# Editing an antibody Fv against a CoA-binding protein from Bacteroidota

Target CoA-binding protein: MRTPSGETIVVLGASSKPFRYSYAAVKELAGNGYHVVAIGSTSGMIGDVEIFGSMSPDTKAHTATVYLSPGHQDMYERWLTGGNVKRIIFNPGTENIPLRKKLEEAGVEVIWGCTLVMLSTGGF

Starting heavy (HC) and light (LC) variable domains, each numbered sequentially: VH: QVQLVQSGAEVKKPGASVKVSCRASGYTITDYKMHWVRQAPGQGLEWMGWSDAKSGSTNYTQKFQGRVTLTTDTSINTAYMELSRLRPDDTAVYYCARGLDEEDSDFIMDPWGQGTLVTVSS VL: QSVLTQPPSASGSPGQSVTISCTGTSNDVGGILPVSWYQHHPGKAPKLMIYEVSERPSGVPDRFSGSKSGNTASLTVSGLQAEDEADYYCNSLNVKTPAVFGGGTKLTVL

Modelled complex:
């Protein structure tokens, strides 16, 4: 297993709507024993995981997984490039080429990939 | 009222390039992705790529990587699709469409432009 | 290659109901999520009819409805009218690719 159980995973763009991929990702991450921090514009619950409207600046994580269109990612750029995360996964439709360049310069591993597929195949 | 108005039909020879414009009104193009979709005669809808004017990010299907360029001119609220090295099988109606979702996907497209017929013939 | 499979055609008489299916490949979370449906009359712009599986945009009649079971989404057109004759496309984000359209279904009103 690439990412040890119990690590903190931030989900950016979390939704409590059950047909959303971010909803499924939060459920699968929690079910695999990760500590999930769900950040989204609308409050709510995904199982036992609460969605918060903002992230504490002191938050540290192993991985951030992004479910936001590129134009909505700029508010997280400082946290993402600030040494708070080792890896970021951009799910399909979220790919941010300019931000990827900044993240790689900051030493963050960047993946264009689907978190749900990575979880199901053991590559998370 | 949100509206997308595209440039007129074009006839091109193989090997040429075409640049289709898509002018938005009723919203600011930096607020949403712009998608490009084409339909060849007798075929279904084929998604080509998107651009996000706010971030400067783009994404294309592998089929069009290296031949398609998506750009914007925010001063006139207009998106552009340029397809190079045209072949006869690039003959299609090309559509722009505004991506609506801001949370975890952008496959909700509303509204669409009226379409631009590009004919590629020798 | 990701494929959303639709029947190539469907038909019904005025006043009847027709259901068009859209089947994706399965993933660990039970298939395609979310799903949108587009109506396309030849020579016109496609029109969004359903998004997020079952939501109707403003201006779409309530005789258009959407649902999903497993990895199959369905568009149902009830009270079929002549103007419903069109091509219908499903669209979803597949596990490895950006927006993907089904092959389309030509709906004929008899």
């Amino acid at each position: 297993m690439r990412t040890p159980s119990g690590e903190t995973i931030v989900v950016l763009g979390a939704s409590s709507k059950p047909f959303r991929y971010s909803y499924a990702a939060v459920k699968e991450l929690a079910g695999n024993g990760y500590h999930v921090v769900a950040i989204g514009s609308t409050s709510g619950m995904i199982g036992d995981v609460e969605i918060f409207g903002s992230m504490s600046p002191d938050t540290k994580a192993h991985t951030a997984t992004v479910y936001l269109s590129p134009g909505h990612q700029d508010m997280y750029e400082r946290w993402l490039t600030g040494g708070n995360v080792k890896r970021i996964i951009f799910n399909p439709g979220t790919e941010n080429i300019p931000l990827r360049k900044k993240l790689e310069e900051a030493g963050v591993e960047v993946i264009w990939g689907c978190t749900l597929v990575m979880l199901s195949t053991g590559g998370f | 009222q949100v509206q997308l108005v595209q440039s007129g039909a074009e006839v091109k020879k193989p090997g040429a390039s075409v640049k289709v414009s898509c002018r938005a009104s009723g919203y600011t193009i930096t607020d949403y992705k712009m998608h490009w979709v084409r339909q060849a005669p007798g075929q279904g809808l084929e998604w080509m790529g998107w651009s996000d004017a706010k971030s400067g990010s783009t994404n294309y299907t592998q089929k069009f990587q290296g031949r398609v360029t998506l750009t914007t001119d925010t001063s006139i609220n207009t998106a552009y699709m340029e397809l190079s090295r045209l072949r006869p099988d690039d003959t299609a109606v090309y559509y722009c469409a505004r991506g609506l979702d801001e949370e975890d996907s952008d496959f909700i497209m509303d509204p669409w432009g009226q379409g631009t017929l590009v004919t590629v013939s020798s | 290659q990701s494929v959303l499979t639709q029947p190539p055609s469907a038909s019904g008489s005025p006043g009847q109901s027709v259901t068009i299916s859209c089947t994706g490949t399965s993933n660990d979370v039970g298939g395609i999520l979310p799903v949108s449906w587009y109506q396309h009359h030849p020579g016109k712009a496609p029109k969004l009819m359903i998004y997020e599986v079952s939501e109707r945009p403003s201006g779409v009649p309530d005789r258009f409805s959407g649902s999903k079971s497993g990895n199959t989404a369905s568009l149902t057109v009830s009270g079929l009218q002549a103007e419903d004759e069109a091509d219908y496309y499903c669209n979803s984000l597949n596990v490895k690719t950006p927006a993907v359209f089904g092959g389309g279904t030509k709906l004929t009103v008899l």

All structures and outcomes were computed rather than measured, with each effect inferred by comparing predicted interfaces.

## 1. HC Ser55Leu + LC Glu52Asp

In the starting design, the first parent, HC Ser55 rested against target Pro70, and LC Glu52 formed a salt bridge with target Arg20. With both edits in place, predicted binding was far weaker than the parent's. No reliable binding arrangement emerged. Leucine may have been too bulky, or aspartate too short.

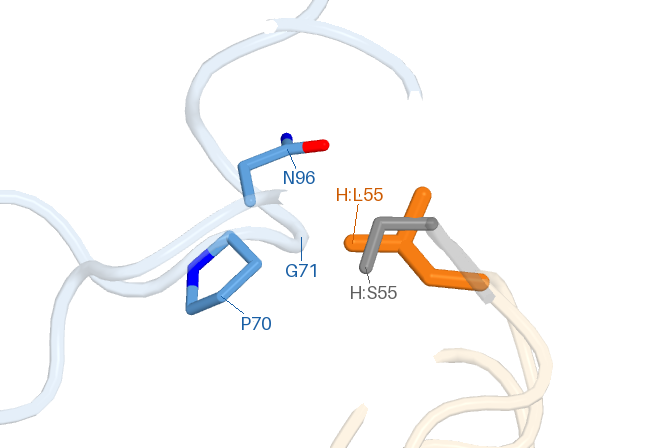
HC Ser55Leu near target Pro70, Gly71 and Asn96, with the old side chain gray, the new one orange and target residues blue. These views use one predicted model apiece and draw its polar contacts as dashes; the discussion ignores those that don't recur across predictions.

## 2. LC Glu52Trp + LC Lys96Leu

LC Glu52 paired with target Arg20, while LC Lys96 had no lasting contact. In silico, affinity declined relative to the parent. The tryptophan lay against target Lys17 and Arg20, and the leucine reached target Val117, but these contacts apparently could not replace the salt bridge.

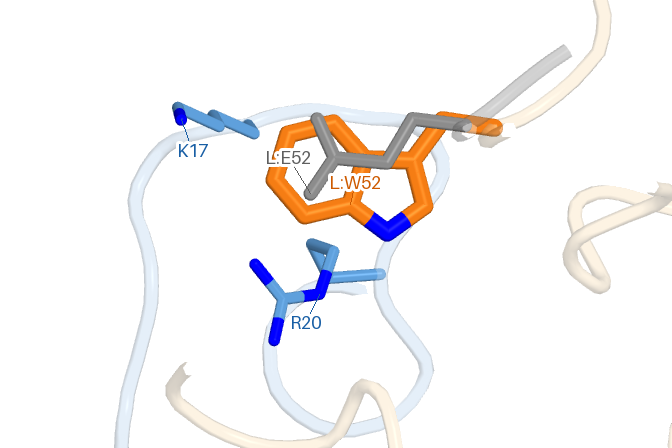
LC Glu52Trp with target Lys17 and Arg20.

## 3. HC Glu103Leu + HC Asp104Glu

In CDR-H3, HC Glu103 hydrogen-bonded to target Ser41. HC Asp104 touched target Arg20 and hydrogen-bonded to target Tyr21, Ser22 and Tyr67. The variant was expected to bind more tightly than the parent, and it became the new parent.

Those hydrogen bonds gave way to new contacts. HC Leu103 leaned on target His72, and HC Glu104 formed a salt bridge with target Arg20 and a backbone hydrogen bond to target Ser69. Glutamate's extra methylene plausibly brought its charge within reach of the arginine, although neither edit was tested alone.

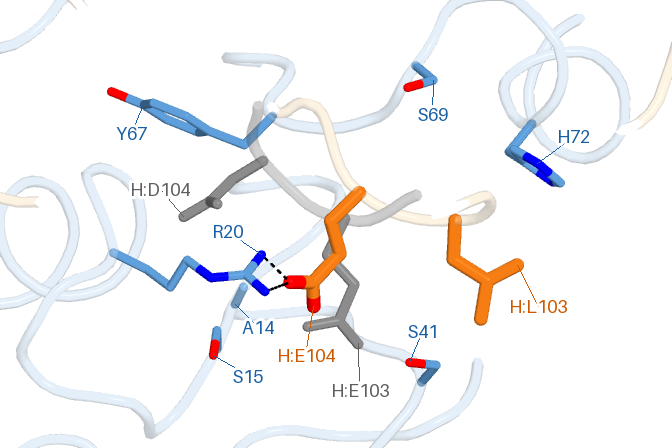
HC Glu103Leu + HC Asp104Glu with target Arg20, Ser41, Tyr67, Ser69 and His72.

## 4. HC Lys33Gln + HC Asp106Thr

HC Lys33, in CDR-H1, hydrogen-bonded to the backbone of target Gly93, and HC Asp106 made no consistent contact. With these edits, modelled binding was stronger than the parent's, so this variant became the parent.

HC Gln33 kept the bond and also touched target Ser69, while HC Thr106 met target Arg20. The backbone bond to target Ser69 from HC Glu104 was replaced by bonds from HC Glu102 and Leu103, and HC Ser105 bonded to target Gly93. Together, the neutral replacements seemed to seat CDR-H3 better.

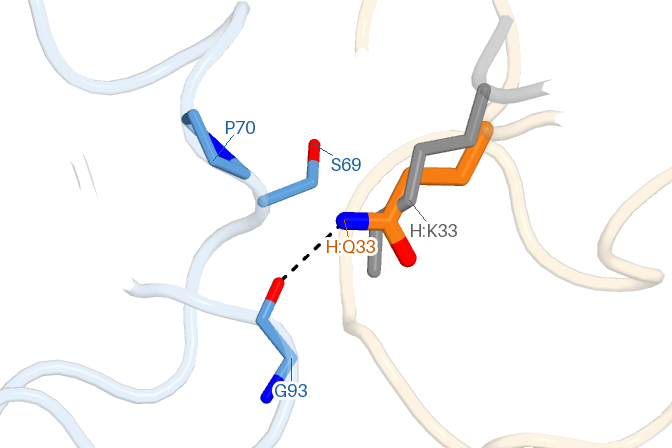
HC Lys33Gln with target Ser69, Pro70 and Gly93.

## 5. HC Ser57Gly + HC Ser105Arg

HC Ser57 touched target Pro70 and Asn96 and hydrogen-bonded to the backbone of target Glu95 and Ile97. HC Ser105 bonded to target Gly93. Computed affinity fell far below the parent's. The complex could not be modelled with confidence, perhaps because both backbone-binding hydroxyls were gone.

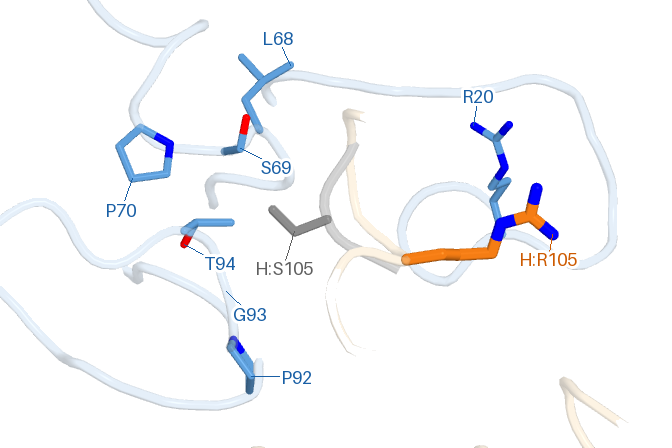
HC Ser105Arg with target Arg20, Ser69 and Gly93.

## 6. HC Ser55Arg + LC Pro34Gly

HC Ser55 adjoined target Pro70, and LC Pro34 lay against target Tyr21. The variant was predicted to bind much less tightly than the parent. Its placement was uncertain. Arginine may have crowded the proline, or glycine may have loosened CDR-L1.

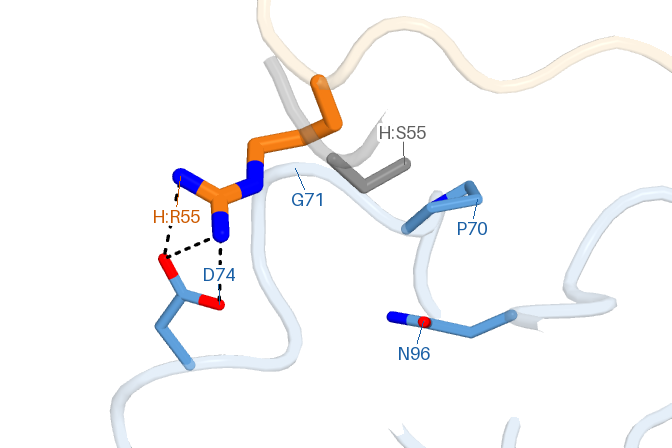
HC Ser55Arg with target Pro70, Gly71, Asp74 and Asn96.

## 7. HC Ser55Ala + HC Thr58Ser

In CDR-H2, HC Ser55 touched target Pro70, and HC Thr58 only grazed target Ile97. With both edits, predicted binding was about the same, and the parent was retained. Both contacts persisted, while HC Asn59 gained a hydrogen bond to target Glu95 and LC Pro98 met target Pro92. Small size thus seemed more important than a hydroxyl at HC position 55.

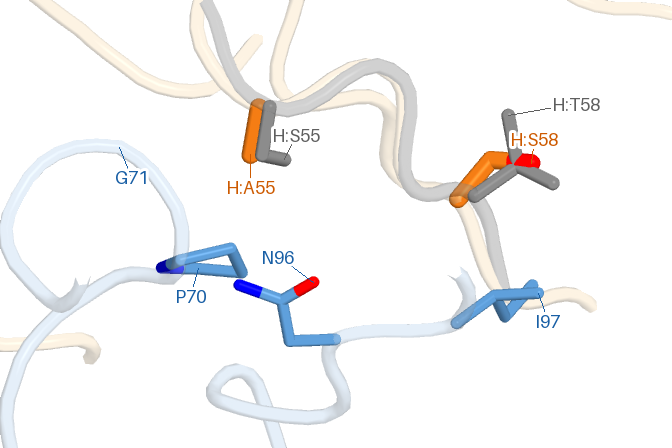
HC Ser55Ala + HC Thr58Ser with target Pro70, Asn96 and Ile97.

## 8. HC Asp52Glu + LC Glu52Gln

HC Asp52 touched target Pro70 and hydrogen-bonded to the backbone of target Gly71, while LC Glu52 paired with target Arg20. In silico, affinity dropped sharply from the parent's. HC Glu52 kept its contacts and added target Ser69, but HC Lys54 lost its bond to target Gly71. LC Gln52 turned to target Pro18 and Phe19, and losing its salt bridge probably contributed.

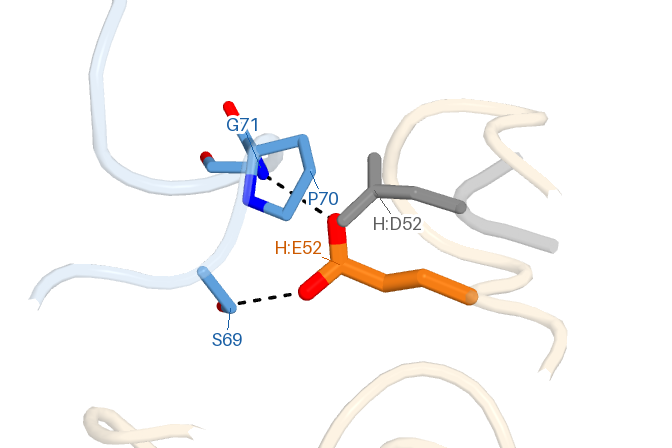
HC Asp52Glu with target Ser69, Pro70 and Gly71.

## 9. HC Asp52Glu + LC Pro34Ala

HC Asp52 engaged target Pro70 and Gly71, and LC Pro34 touched target Tyr21. The variant was expected to bind less tightly than the parent. Both replacements kept these contacts, which left the decline largely unexplained. As in variant 8, however, HC Gln33 lost target Ser69, suggesting that the longer glutamate disturbed its neighbors.

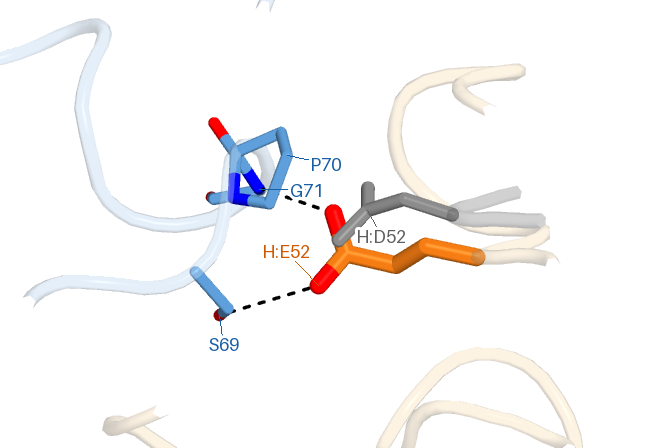
HC Asp52Glu beside target Ser69, Pro70 and Gly71.

## 10. HC Ser105Ile + HC Thr106Phe

HC Ser105 hydrogen-bonded to target Gly93, and HC Thr106 touched target Arg20. With these edits, modelled binding was far weaker than the parent's. The isoleucine shifted to target Arg20, while the phenylalanine lay over target Leu68, Ser69, Gly93 and Thr94. Added bulk apparently rearranged CDR-H3, costing the serine's bond and one from HC Leu103 to target Ser69.

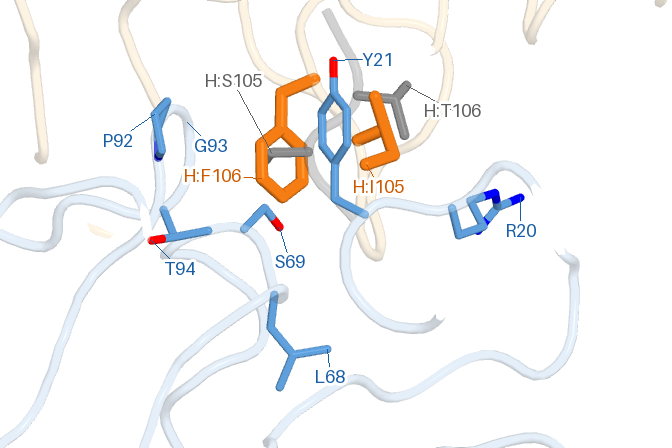
HC Ser105Ile + HC Thr106Phe with target Arg20, Leu68, Ser69, Gly93 and Thr94.

## 11. HC Ser105Arg + LC Ile32Thr

HC Ser105 bonded to target Gly93, whereas LC Ile32 merely brushed target Tyr21. Computed affinity declined steeply relative to the parent. LC Thr32 made no lasting contact. HC Arg105 left target Gly93 and approached target Arg20, where like charges probably repelled, and HC Gln33 and Leu103 lost contacts with target Ser69.

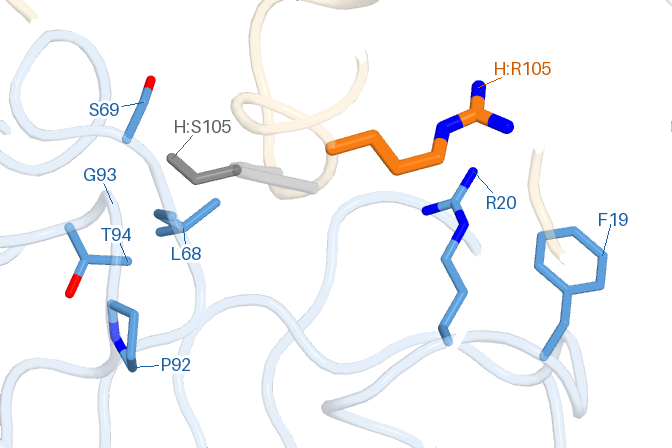
HC Ser105Arg with target Arg20, Ser69 and Gly93.

## 12. HC Thr58Leu + LC Glu52Arg

HC Thr58 skimmed target Ile97, and LC Glu52 paired with target Arg20. The variant was predicted to bind far less tightly than the parent. The leucine remained peripheral, but LC Arg52 touched target Phe19 and sat near target Arg20, while LC Val53 lost target Phe19. Exchanging attraction for repulsion was the likeliest cause.

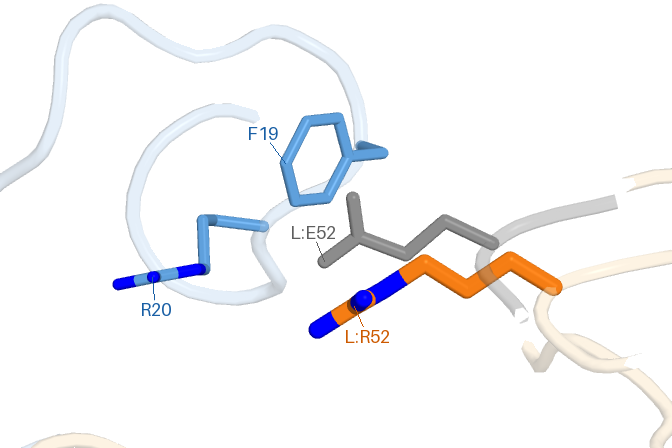
LC Glu52Arg with target Phe19 and Arg20.

## 13. HC Asp101Glu + LC Pro34Arg

HC Asp101 formed a salt bridge with target Arg20, and LC Pro34 touched target Tyr21. With both edits, predicted binding roughly matched that of the parent, which was kept. Both contacts survived. HC Glu102 gained contacts with target His72, while LC Leu33 lost target Tyr21. Arginine's long aliphatic stem may have covered the tyrosine in proline's place.

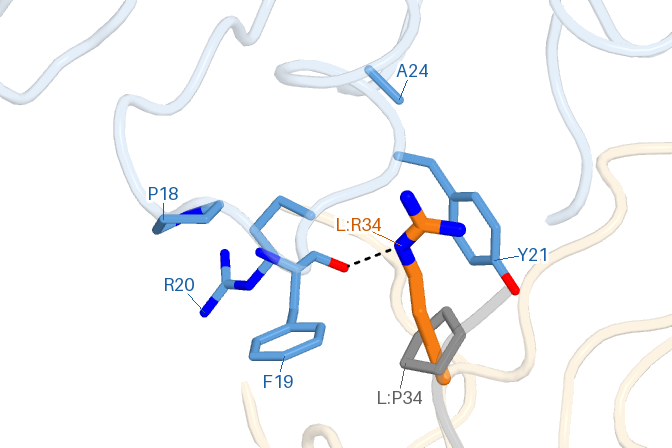
LC Pro34Arg with target Phe19, Arg20 and Tyr21.

## 14. HC Asp52Trp + LC Val53Ser

HC Asp52 engaged target Pro70 and Gly71, and LC Val53 lay against target Phe19. In silico, affinity fell far short of the parent's. No dependable complex emerged. The indole may have been too large, and serine offered the phenylalanine little nonpolar surface.

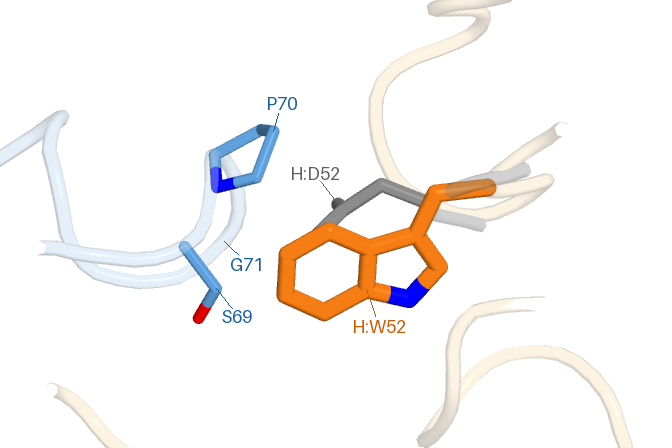
HC Asp52Trp with target Ser69, Pro70 and Gly71.

## 15. HC Ser55Asn + HC Glu102Leu

HC Ser55 touched target Pro70, and the backbone of HC Glu102 hydrogen-bonded to target Ser69 and His72. The variant was expected to bind much less tightly than the parent. The asparagine moved to target Pro98, the leucine disengaged, and HC Ser57 lost target Pro70 and Glu95. Both loops seemed displaced, despite new salt bridges to target Asp74 and Lys17.

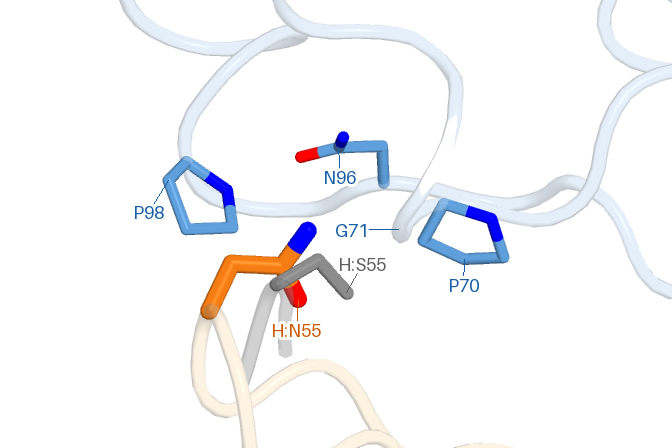
HC Ser55Asn with target Pro70, Asn96 and Pro98.

## 16. HC Asp31Thr + HC Lys54His

HC Asp31 lightly touched target His72, and HC Lys54 hydrogen-bonded to the backbone of target Gly71. With these edits, modelled binding was far weaker than the parent's. The threonine remained marginal. The histidine bonded to target Asp74 instead of Gly71, and HC Ser57 lost its bond to target Glu95. These backbone bonds may have anchored CDR-H2.

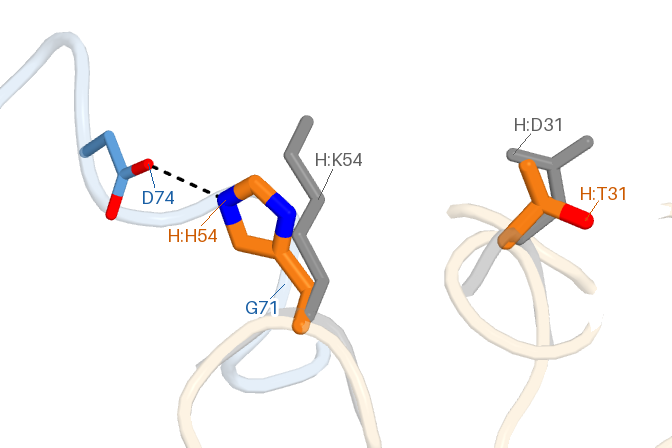
HC Asp31Thr + HC Lys54His with target Gly71 and Asp74.

## What the target wanted from a binder

Variant 4 was the best design, carrying HC Lys33Gln + Glu103Leu + Asp104Glu + Asp106Thr. Its interface was confidently modelled, and its predicted binding was far stronger than the starting design's.

Final sequences: VH: QVQLVQSGAEVKKPGASVKVSCRASGYTITDYQMHWVRQAPGQGLEWMGWSDAKSGSTNYTQKFQGRVTLTTDTSINTAYMELSRLRPDDTAVYYCARGLDELESTFIMDPWGQGTLVTVSS VL: QSVLTQPPSASGSPGQSVTISCTGTSNDVGGILPVSWYQHHPGKAPKLMIYEVSERPSGVPDRFSGSKSGNTASLTVSGLQAEDEADYYCNSLNVKTPAVFGGGTKLTVL

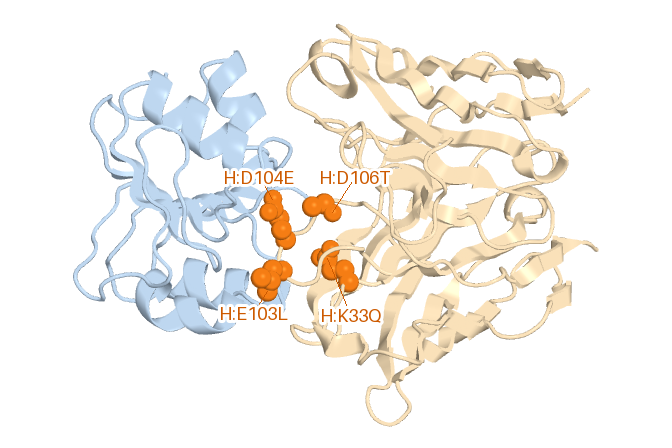
The final complex, with the target pale blue, the binder pale orange and the edited side chains as orange spheres.

Although paired edits left individual contributions uncertain, the predictions favored acids around target Arg20: glutamate at LC 52 and HC 104, and either acid at HC 101. Along the target loops bearing Ser69–His72 and Gly93–Ile97, they favored hydrogen bonding through HC Gln33, Asp52, Lys54, Ser57, Ser105 and the backbone of HC Glu102 and Leu103, with a compact threonine at HC 106.

Packing came from HC Trp50 and Phe107 near target Gly93, and from LC Leu33, Pro34, Val53 and Leu93 around target Phe19 and Tyr21. HC 55 suited serine or alanine.

The predictions disfavored larger side chains at HC 52, 55 and 105, arginine at HC 105 or LC 52, and trading established salt bridges or backbone bonds for additional nonpolar contact.